The target is an inclusion body protein from Enterobacterales.

Target sequence: MGQTNSIYDCTVQILIYIDENIARVDQQLNTKGIYLIDNQLGTKNAHPALPITPGYVTTVARNDKIYWRIFLVDPNSKGSVEITSIGNCKAWGFNGQPEKAYDSLTAYSGKAEEPGNHAYNISINLITNDGNGMTLDFNHSLHVLNS

Starting minibinder sequence: MTRKEKIRERFEALLDNFKFAKKKGNDYVPNYILGAIAKKNPEFAKLKLYGVKIEEAIEKLEEFLKKI

Every structure and outcome here is a computed prediction, with no binding experiment behind it.

The first mutant, L14K/K40S, ranks far below the starting design. Binder Leu14 originally grazes target Leu15 and Tyr17, while Lys40 rests against target Val73 and Asp74. Putting a charge beside a hydrophobic patch and shortening the lysine could both be costly, but the mutant has no reliable docked structure to inspect. The start remains the parent sequence, the best design so far.

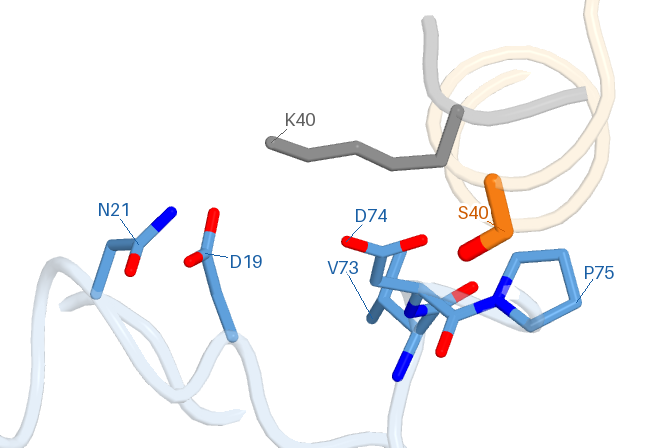
Binder K40S near target Asp19, Val73 and Asp74, with the old side chain gray, the new one orange and target residues blue. Each close-up shows one of several predicted models, with close polar atoms joined by dashes; a bond that most other predictions lack is treated as absent in the text.

N26L/A36R also ranks much worse. In the parent sequence, loop residue Asn26 touches target Leu41, and Ala36 on helix 2 sits against target Tyr35. Arginine may be too bulky for the alanine's space, though the mutant's placement is too uncertain to tell.

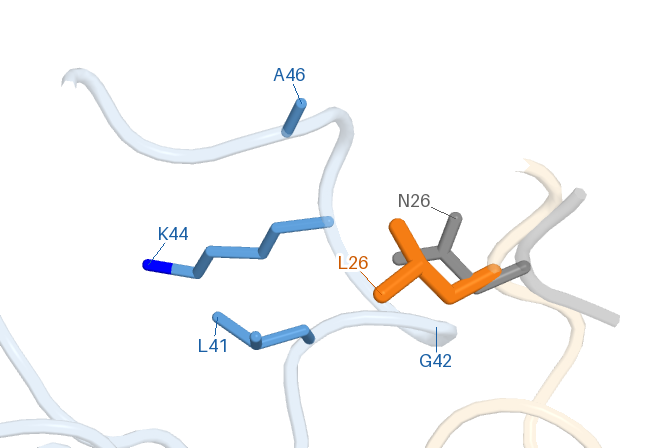
Binder N26L beside target Leu41, Gly42 and Lys44.

I7V/N31L leaves the ranking about level and is not kept. Valine preserves binder Ile7's contact with target Pro75, suggesting that a slightly smaller hydrophobic group suffices. Binder position 31 stays peripheral, brushing target Pro48 instead of Ala49.

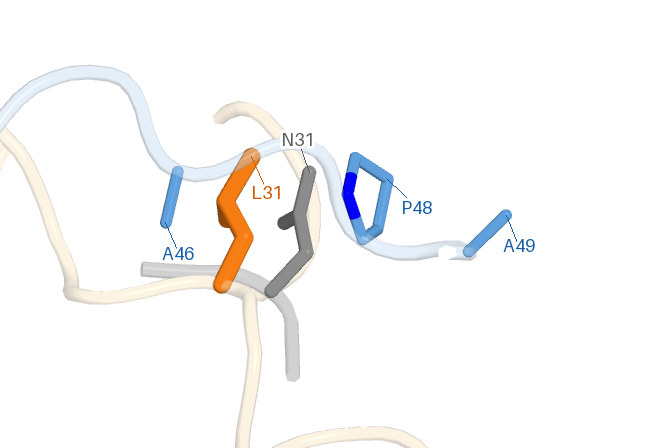
Binder N31L near target Ala46, Pro48 and Ala49.

F20Q/Y28E ranks far higher and becomes the parent sequence. On helix 1, Phe20 lay against target Thr11 and Asn39; glutamine lies against Gln13 and Asn39, polar neighbors that plausibly suit an amide better than a ring. In the binder loop, Tyr28 had no lasting contact, and Glu28 only skims target Leu41.

Nearby, binder Asp16 and Asn17 gain hydrogen bonds to target Gln13, and Lys24 to the backbone of target Thr11, while the start of helix 1 loses its bonds to target Asn76 and Ser77. The trade looks favorable, but neither mutation can take sole credit.

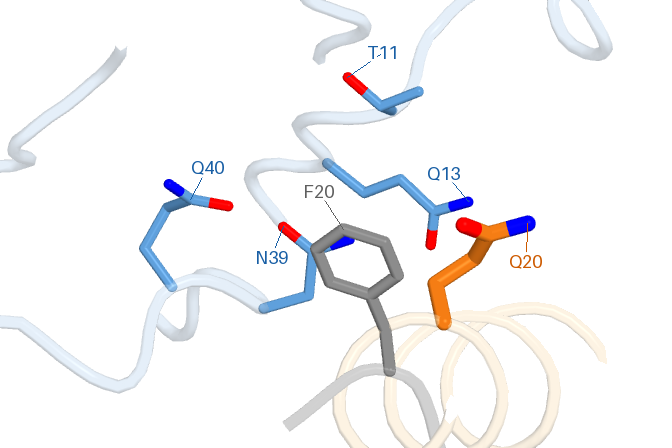
Binder F20Q among target Thr11, Gln13, Asn39 and Gln40.

A21I/I33A is expected to hurt considerably. Binder position 21 still touches target Asn39, and position 33 still touches target Ile37, but the new bonds to target Gln13 disappear. Extra bulk at 21 may displace helix 1, or alanine at 33 may cover its hydrophobic partner too thinly.

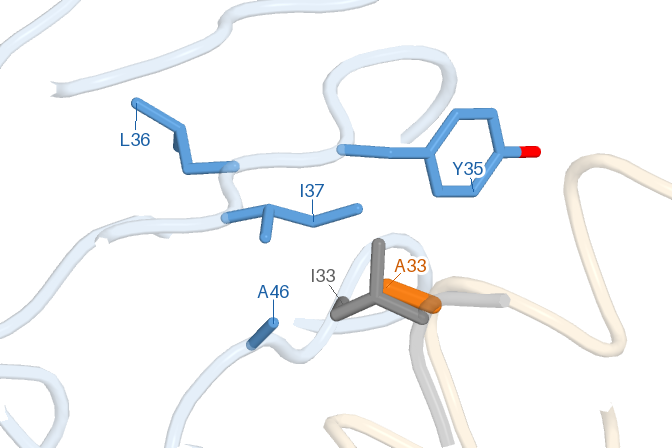
Binder I33A beside target Tyr35, Leu36 and Ile37.

With I7G/V29F, the design ranks far lower. Glycine gives up most of binder Ile7's contact with target Pro75, and its flexibility may weaken helix 1. Neither valine nor phenylalanine at loop position 29 engages the target steadily. Binder Asn17 also loses its bond to the backbone of target Gln13.

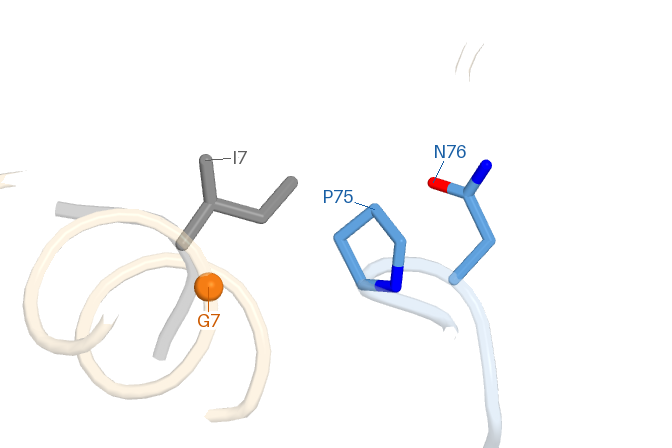
Binder I7G near target Pro75 and Asn76.

N17F/K40N ranks about even with the parent sequence, which stays. Binder Phe17 exchanges asparagine's hydrogen bonds to target Gln13 for broad packing across Gln13, Leu15, Ile37, Asp38 and Asn39. Binder Asn40 touches target Asp74, giving up lysine's salt bridge to target Asp19. The binder shifts, and the added packing may offset the lost polar contacts.

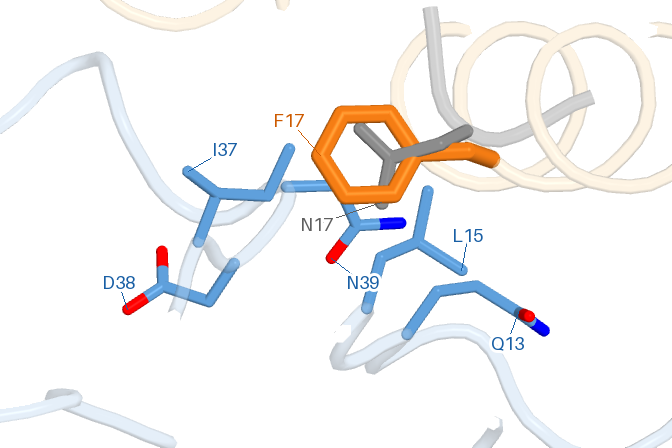
Binder N17F among target Gln13, Leu15, Ile37 and Asn39.

E9M/I37E ranks far worse, with no dependable model of the complex. Binder Glu9 had formed a salt bridge with target Arg69, which methionine cannot replace. Binder Ile37 had leaned on target Tyr17, where a carboxylate would probably be costly to bury. Either mismatch could explain the drop.

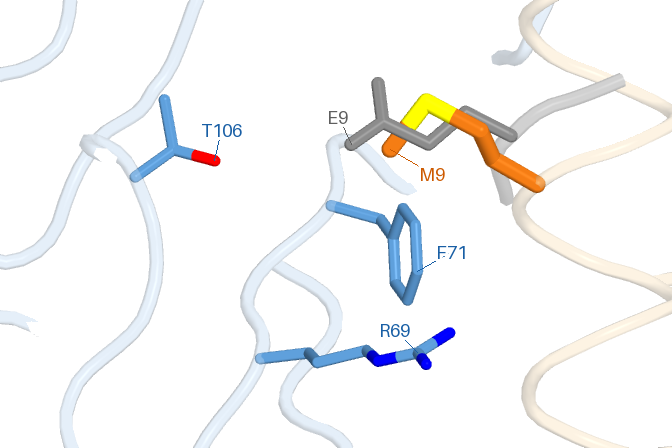
Binder E9M near target Arg69, Phe71 and Thr106.

Q20H/V29L ranks lower. Histidine retains binder Gln20's contact with target Asn39 and hydrogen-bonds to target Gln13, while binder position 29 still has no steady partner. These contacts do not explain the decline.

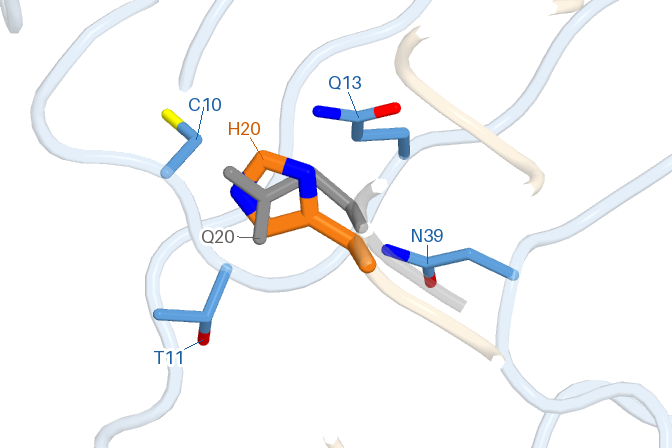
Binder Q20H beside target Thr11, Gln13 and Asn39.

R10I/L14V is expected to hurt badly. Binder Arg10 stretches along target Tyr17, Phe71 and Pro75 and hydrogen-bonds to the backbone of Leu72 and Val73. Isoleucine still touches target Phe71, but its side chain cannot make those bonds, a plausible source of the loss. Binder position 14 remains a marginal contact as valine.

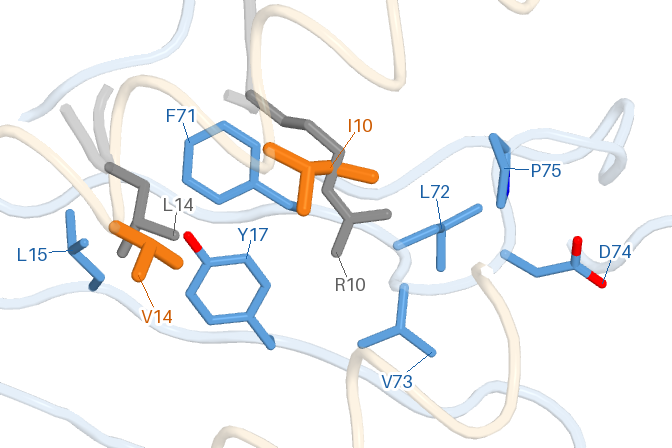
Binder R10I/L14V with target Leu15, Tyr17, Phe71, Leu72 and Val73.

Y32L/E43Y ranks better and is carried forward. Binder Tyr32 had touched target Asn45, whereas leucine finds no steady partner in this model. On helix 3, Glu43 only grazed target Asn76, but tyrosine settles against target Pro75, joined by binder Pro42. Aromatic rings often pack well on proline, which may explain the gain, although the mutations are not tested separately.

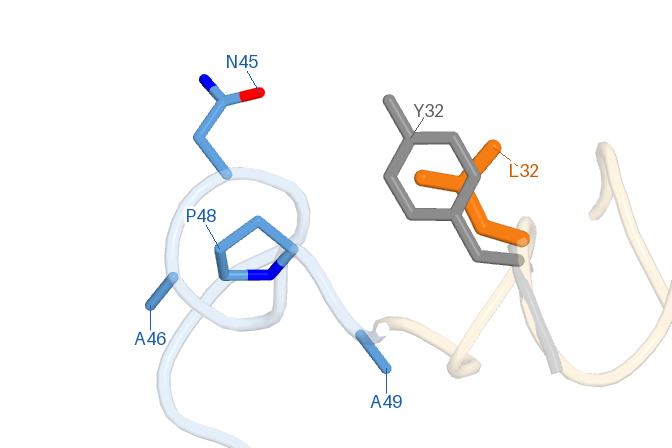
Binder Y32L near target Asn45, Pro48 and Ala49.

E9A/E28L ranks far below this new parent sequence and cannot be placed on the target with confidence. Alanine removes binder Glu9's salt bridge to target Arg69, and leucine replaces a glutamate that only skimmed target Leu41. The missing bridge is the more obvious suspect, but losing the loop's charge could matter too.

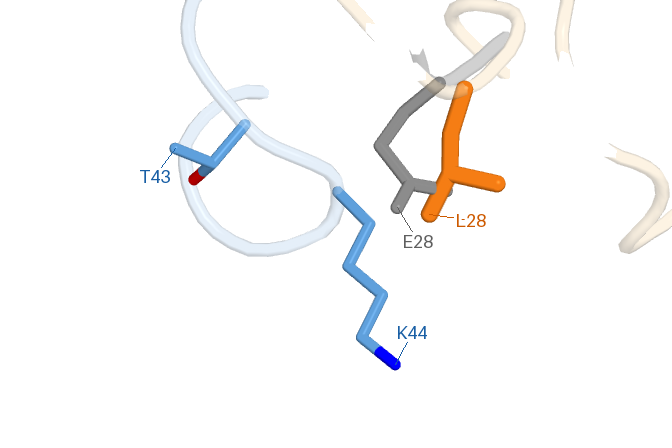
Binder E28L near target Thr43 and Lys44.

D16E/K24Q is expected to help, and it becomes the parent sequence. Binder Glu16 keeps aspartate's hydrogen bond to target Gln13 and, presumably through its extra length, reaches target Ile7 and Tyr8. Binder Gln24 preserves lysine's bonds to target Gln40 and the Thr11 backbone, so these seem not to need a positive charge. Elsewhere, binder Asn17 gains a bond to the backbone of target Ile37, and Lys40 to target Tyr35.

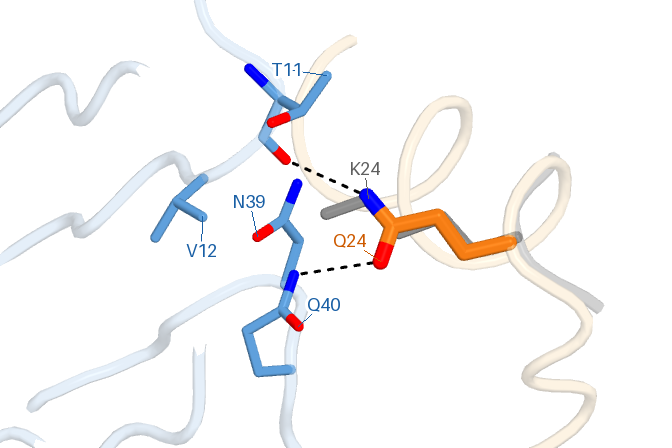
Binder K24Q beside target Thr11, Asn39 and Gln40.

The K40M/Y43T mutant ranks much lower. Methionine still lies against target Asp19 and Val73, but lacks lysine's salt bridge to Asp19 and hydrogen bond to Tyr35. Binder Thr43 and Pro42 lose touch with target Pro75, and the binder shifts. Both the lost charge and the lost ring may contribute.

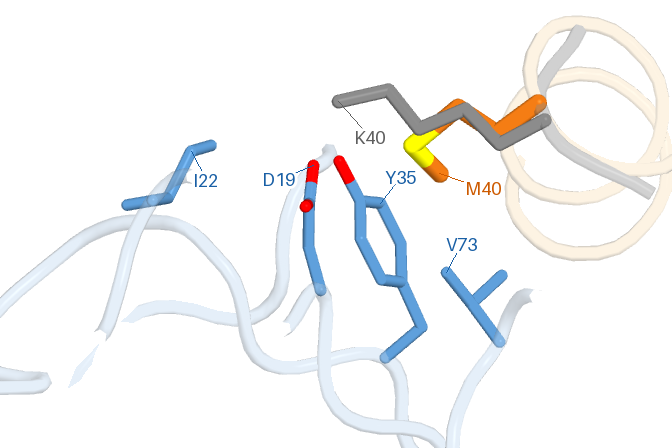
Binder K40M among target Asp19, Tyr35 and Val73.

R10H/L34F ranks far worse. Locally, little seems amiss: histidine keeps binder Arg10's contacts with target Phe71, Pro75 and the Leu72 backbone, and Phe34 meets target Ile37 more fully than leucine did. However, binder Glu16, Asn17 and Lys40 lose hydrogen bonds to target Gln13, Ile37 and Tyr35, respectively, so the cost may be spread across the interface.

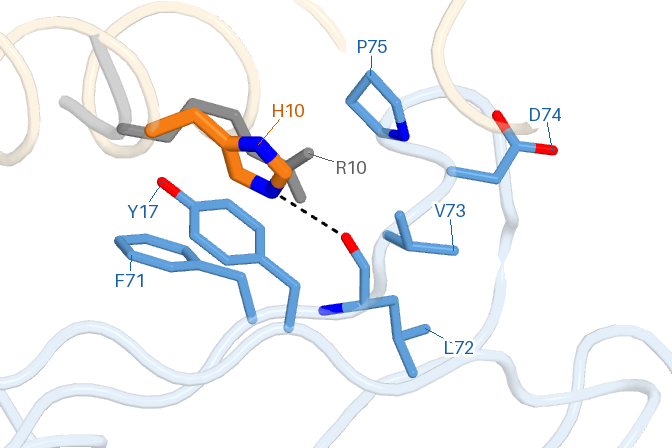
Binder R10H beside target Tyr17, Phe71, Leu72 and Pro75.

I37Q/F44L is expected to hurt greatly. Binder Ile37 had nestled among target Tyr17, Tyr35 and Val73, with binder Phe44 also covering Tyr17. A polar amide and a smaller side chain probably fit this largely hydrophobic patch poorly, though no trustworthy complex emerges to confirm it.

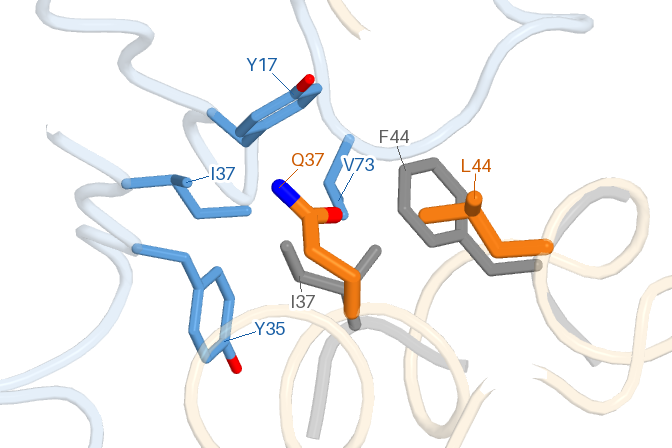
Binder I37Q/F44L near target Tyr17, Tyr35 and Val73.

With P30L/I33N, the ranking is far lower. Binder Pro30 and Ile33 both covered target Ile37. Now Leu30 only brushes target Leu41 and Gly42, while Asn33 touches target Tyr35 and bonds to the Leu36 backbone. That bond apparently cannot repay the lost hydrophobic cover, and binder Glu16 also loses its hold on target Ile7, Tyr8 and Gln13.

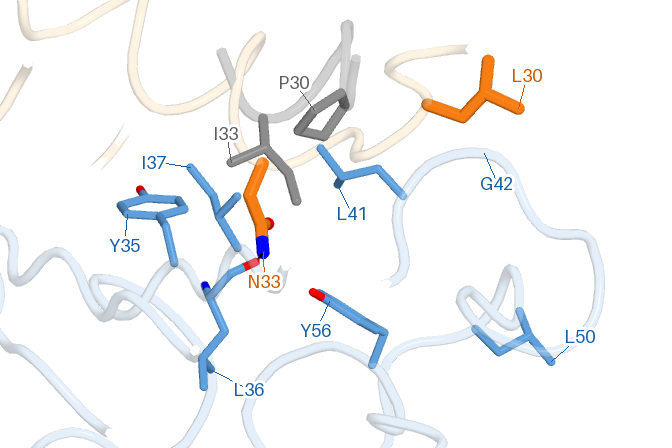
Binder P30L/I33N with target Tyr35, Leu36, Ile37 and Leu41.

R10Q/N17L ranks essentially the same and is not adopted. Glutamine keeps binder Arg10's packing on target Phe71 and its bond to the Leu72 backbone, suggesting that the charge is dispensable. Leucine, like phenylalanine earlier, trades binder Asn17's hydrogen bonds for wider contact with target Gln13, Leu15 and Ile37 through Asn39.

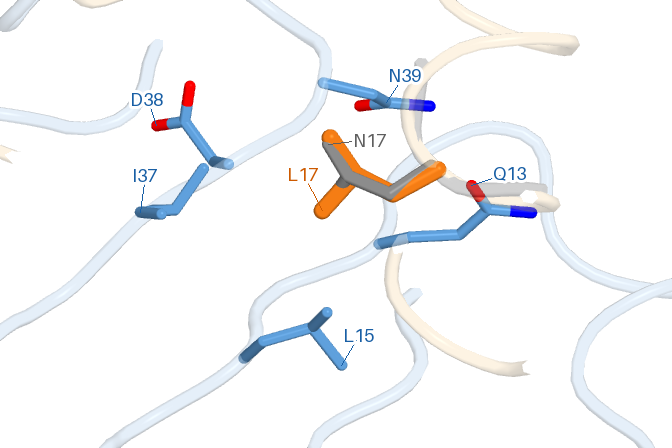
Binder N17L among target Gln13, Leu15, Ile37 and Asn39.

N17Y/I37M ranks much worse. Binder Tyr17 covers much of the surface that leucine did, replacing asparagine's hydrogen bonds with a bond to the backbone of target Asp38. Binder Met37 keeps target Tyr17 and Tyr35 but loses Val73, and binder Ala13 leaves target Leu15. Since other large residues are tolerated at binder position 17, methionine may be at fault, though tyrosine's hydroxyl cannot be excluded.

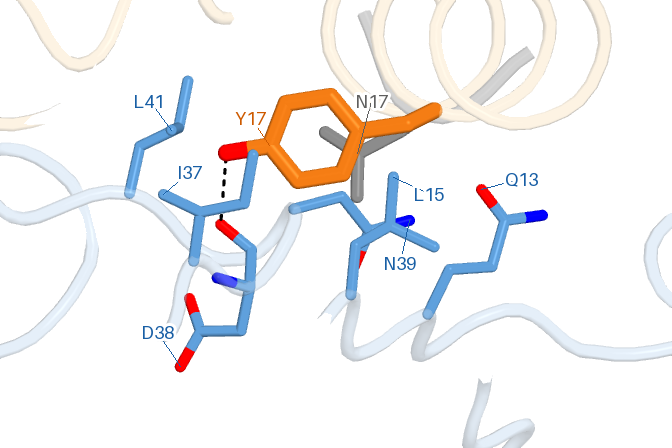
Binder N17Y among target Leu15, Ile37, Asp38 and Asn39.

The best design overall carries D16E/F20Q/K24Q/Y28E/Y32L/E43Y. It ranks far higher than the start, and its interface is predicted with confidence.

Final sequence: MTRKEKIRERFEALLENFKQAKKQGNDEVPNLILGAIAKKNPYFAKLKLYGVKIEEAIEKLEEFLKKI

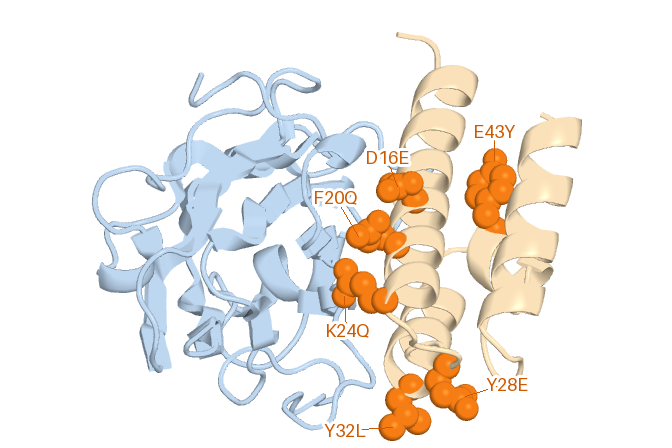
The final complex, with the target pale blue, the binder pale orange and side chains that differ from the start as orange spheres.

For this target, the predictions favor a hydrophobic center with well-placed polar contacts around it. Because mutations come in pairs, each position's preference is an inference. In the center, they favor binder Pro30 and Ile33 over target Ile37, a small Ala36 against target Tyr35, and binder Ile37 and Phe44 over target Tyr17. An aromatic residue at binder position 43 appears to suit target Pro75; it arrives with Leu32, which touches target Leu50 in the final model.

Along helix 1, the favored residues are polar: Glu16, Gln20 and Gln24 facing target Thr11, Gln13 and Gln40, with Glu28 in the following binder loop. Binder Glu9 and Lys40 supply opposite charges for target Arg69 and Asp19, although Asn40 is tolerated alongside Phe17. Binder position 10 does best with arginine or glutamine reaching the backbone of target Leu72, while position 17 accepts asparagine, leucine or phenylalanine.

The predictions argue against polar or charged substitutions in the hydrophobic center, shrinking binder Ile33, placing glycine at position 7, and removing the acid at position 9. They also discourage chasing a new local contact at the expense of the hydrogen bonds around target Gln13, which are disrupted in many of the low-ranking mutants.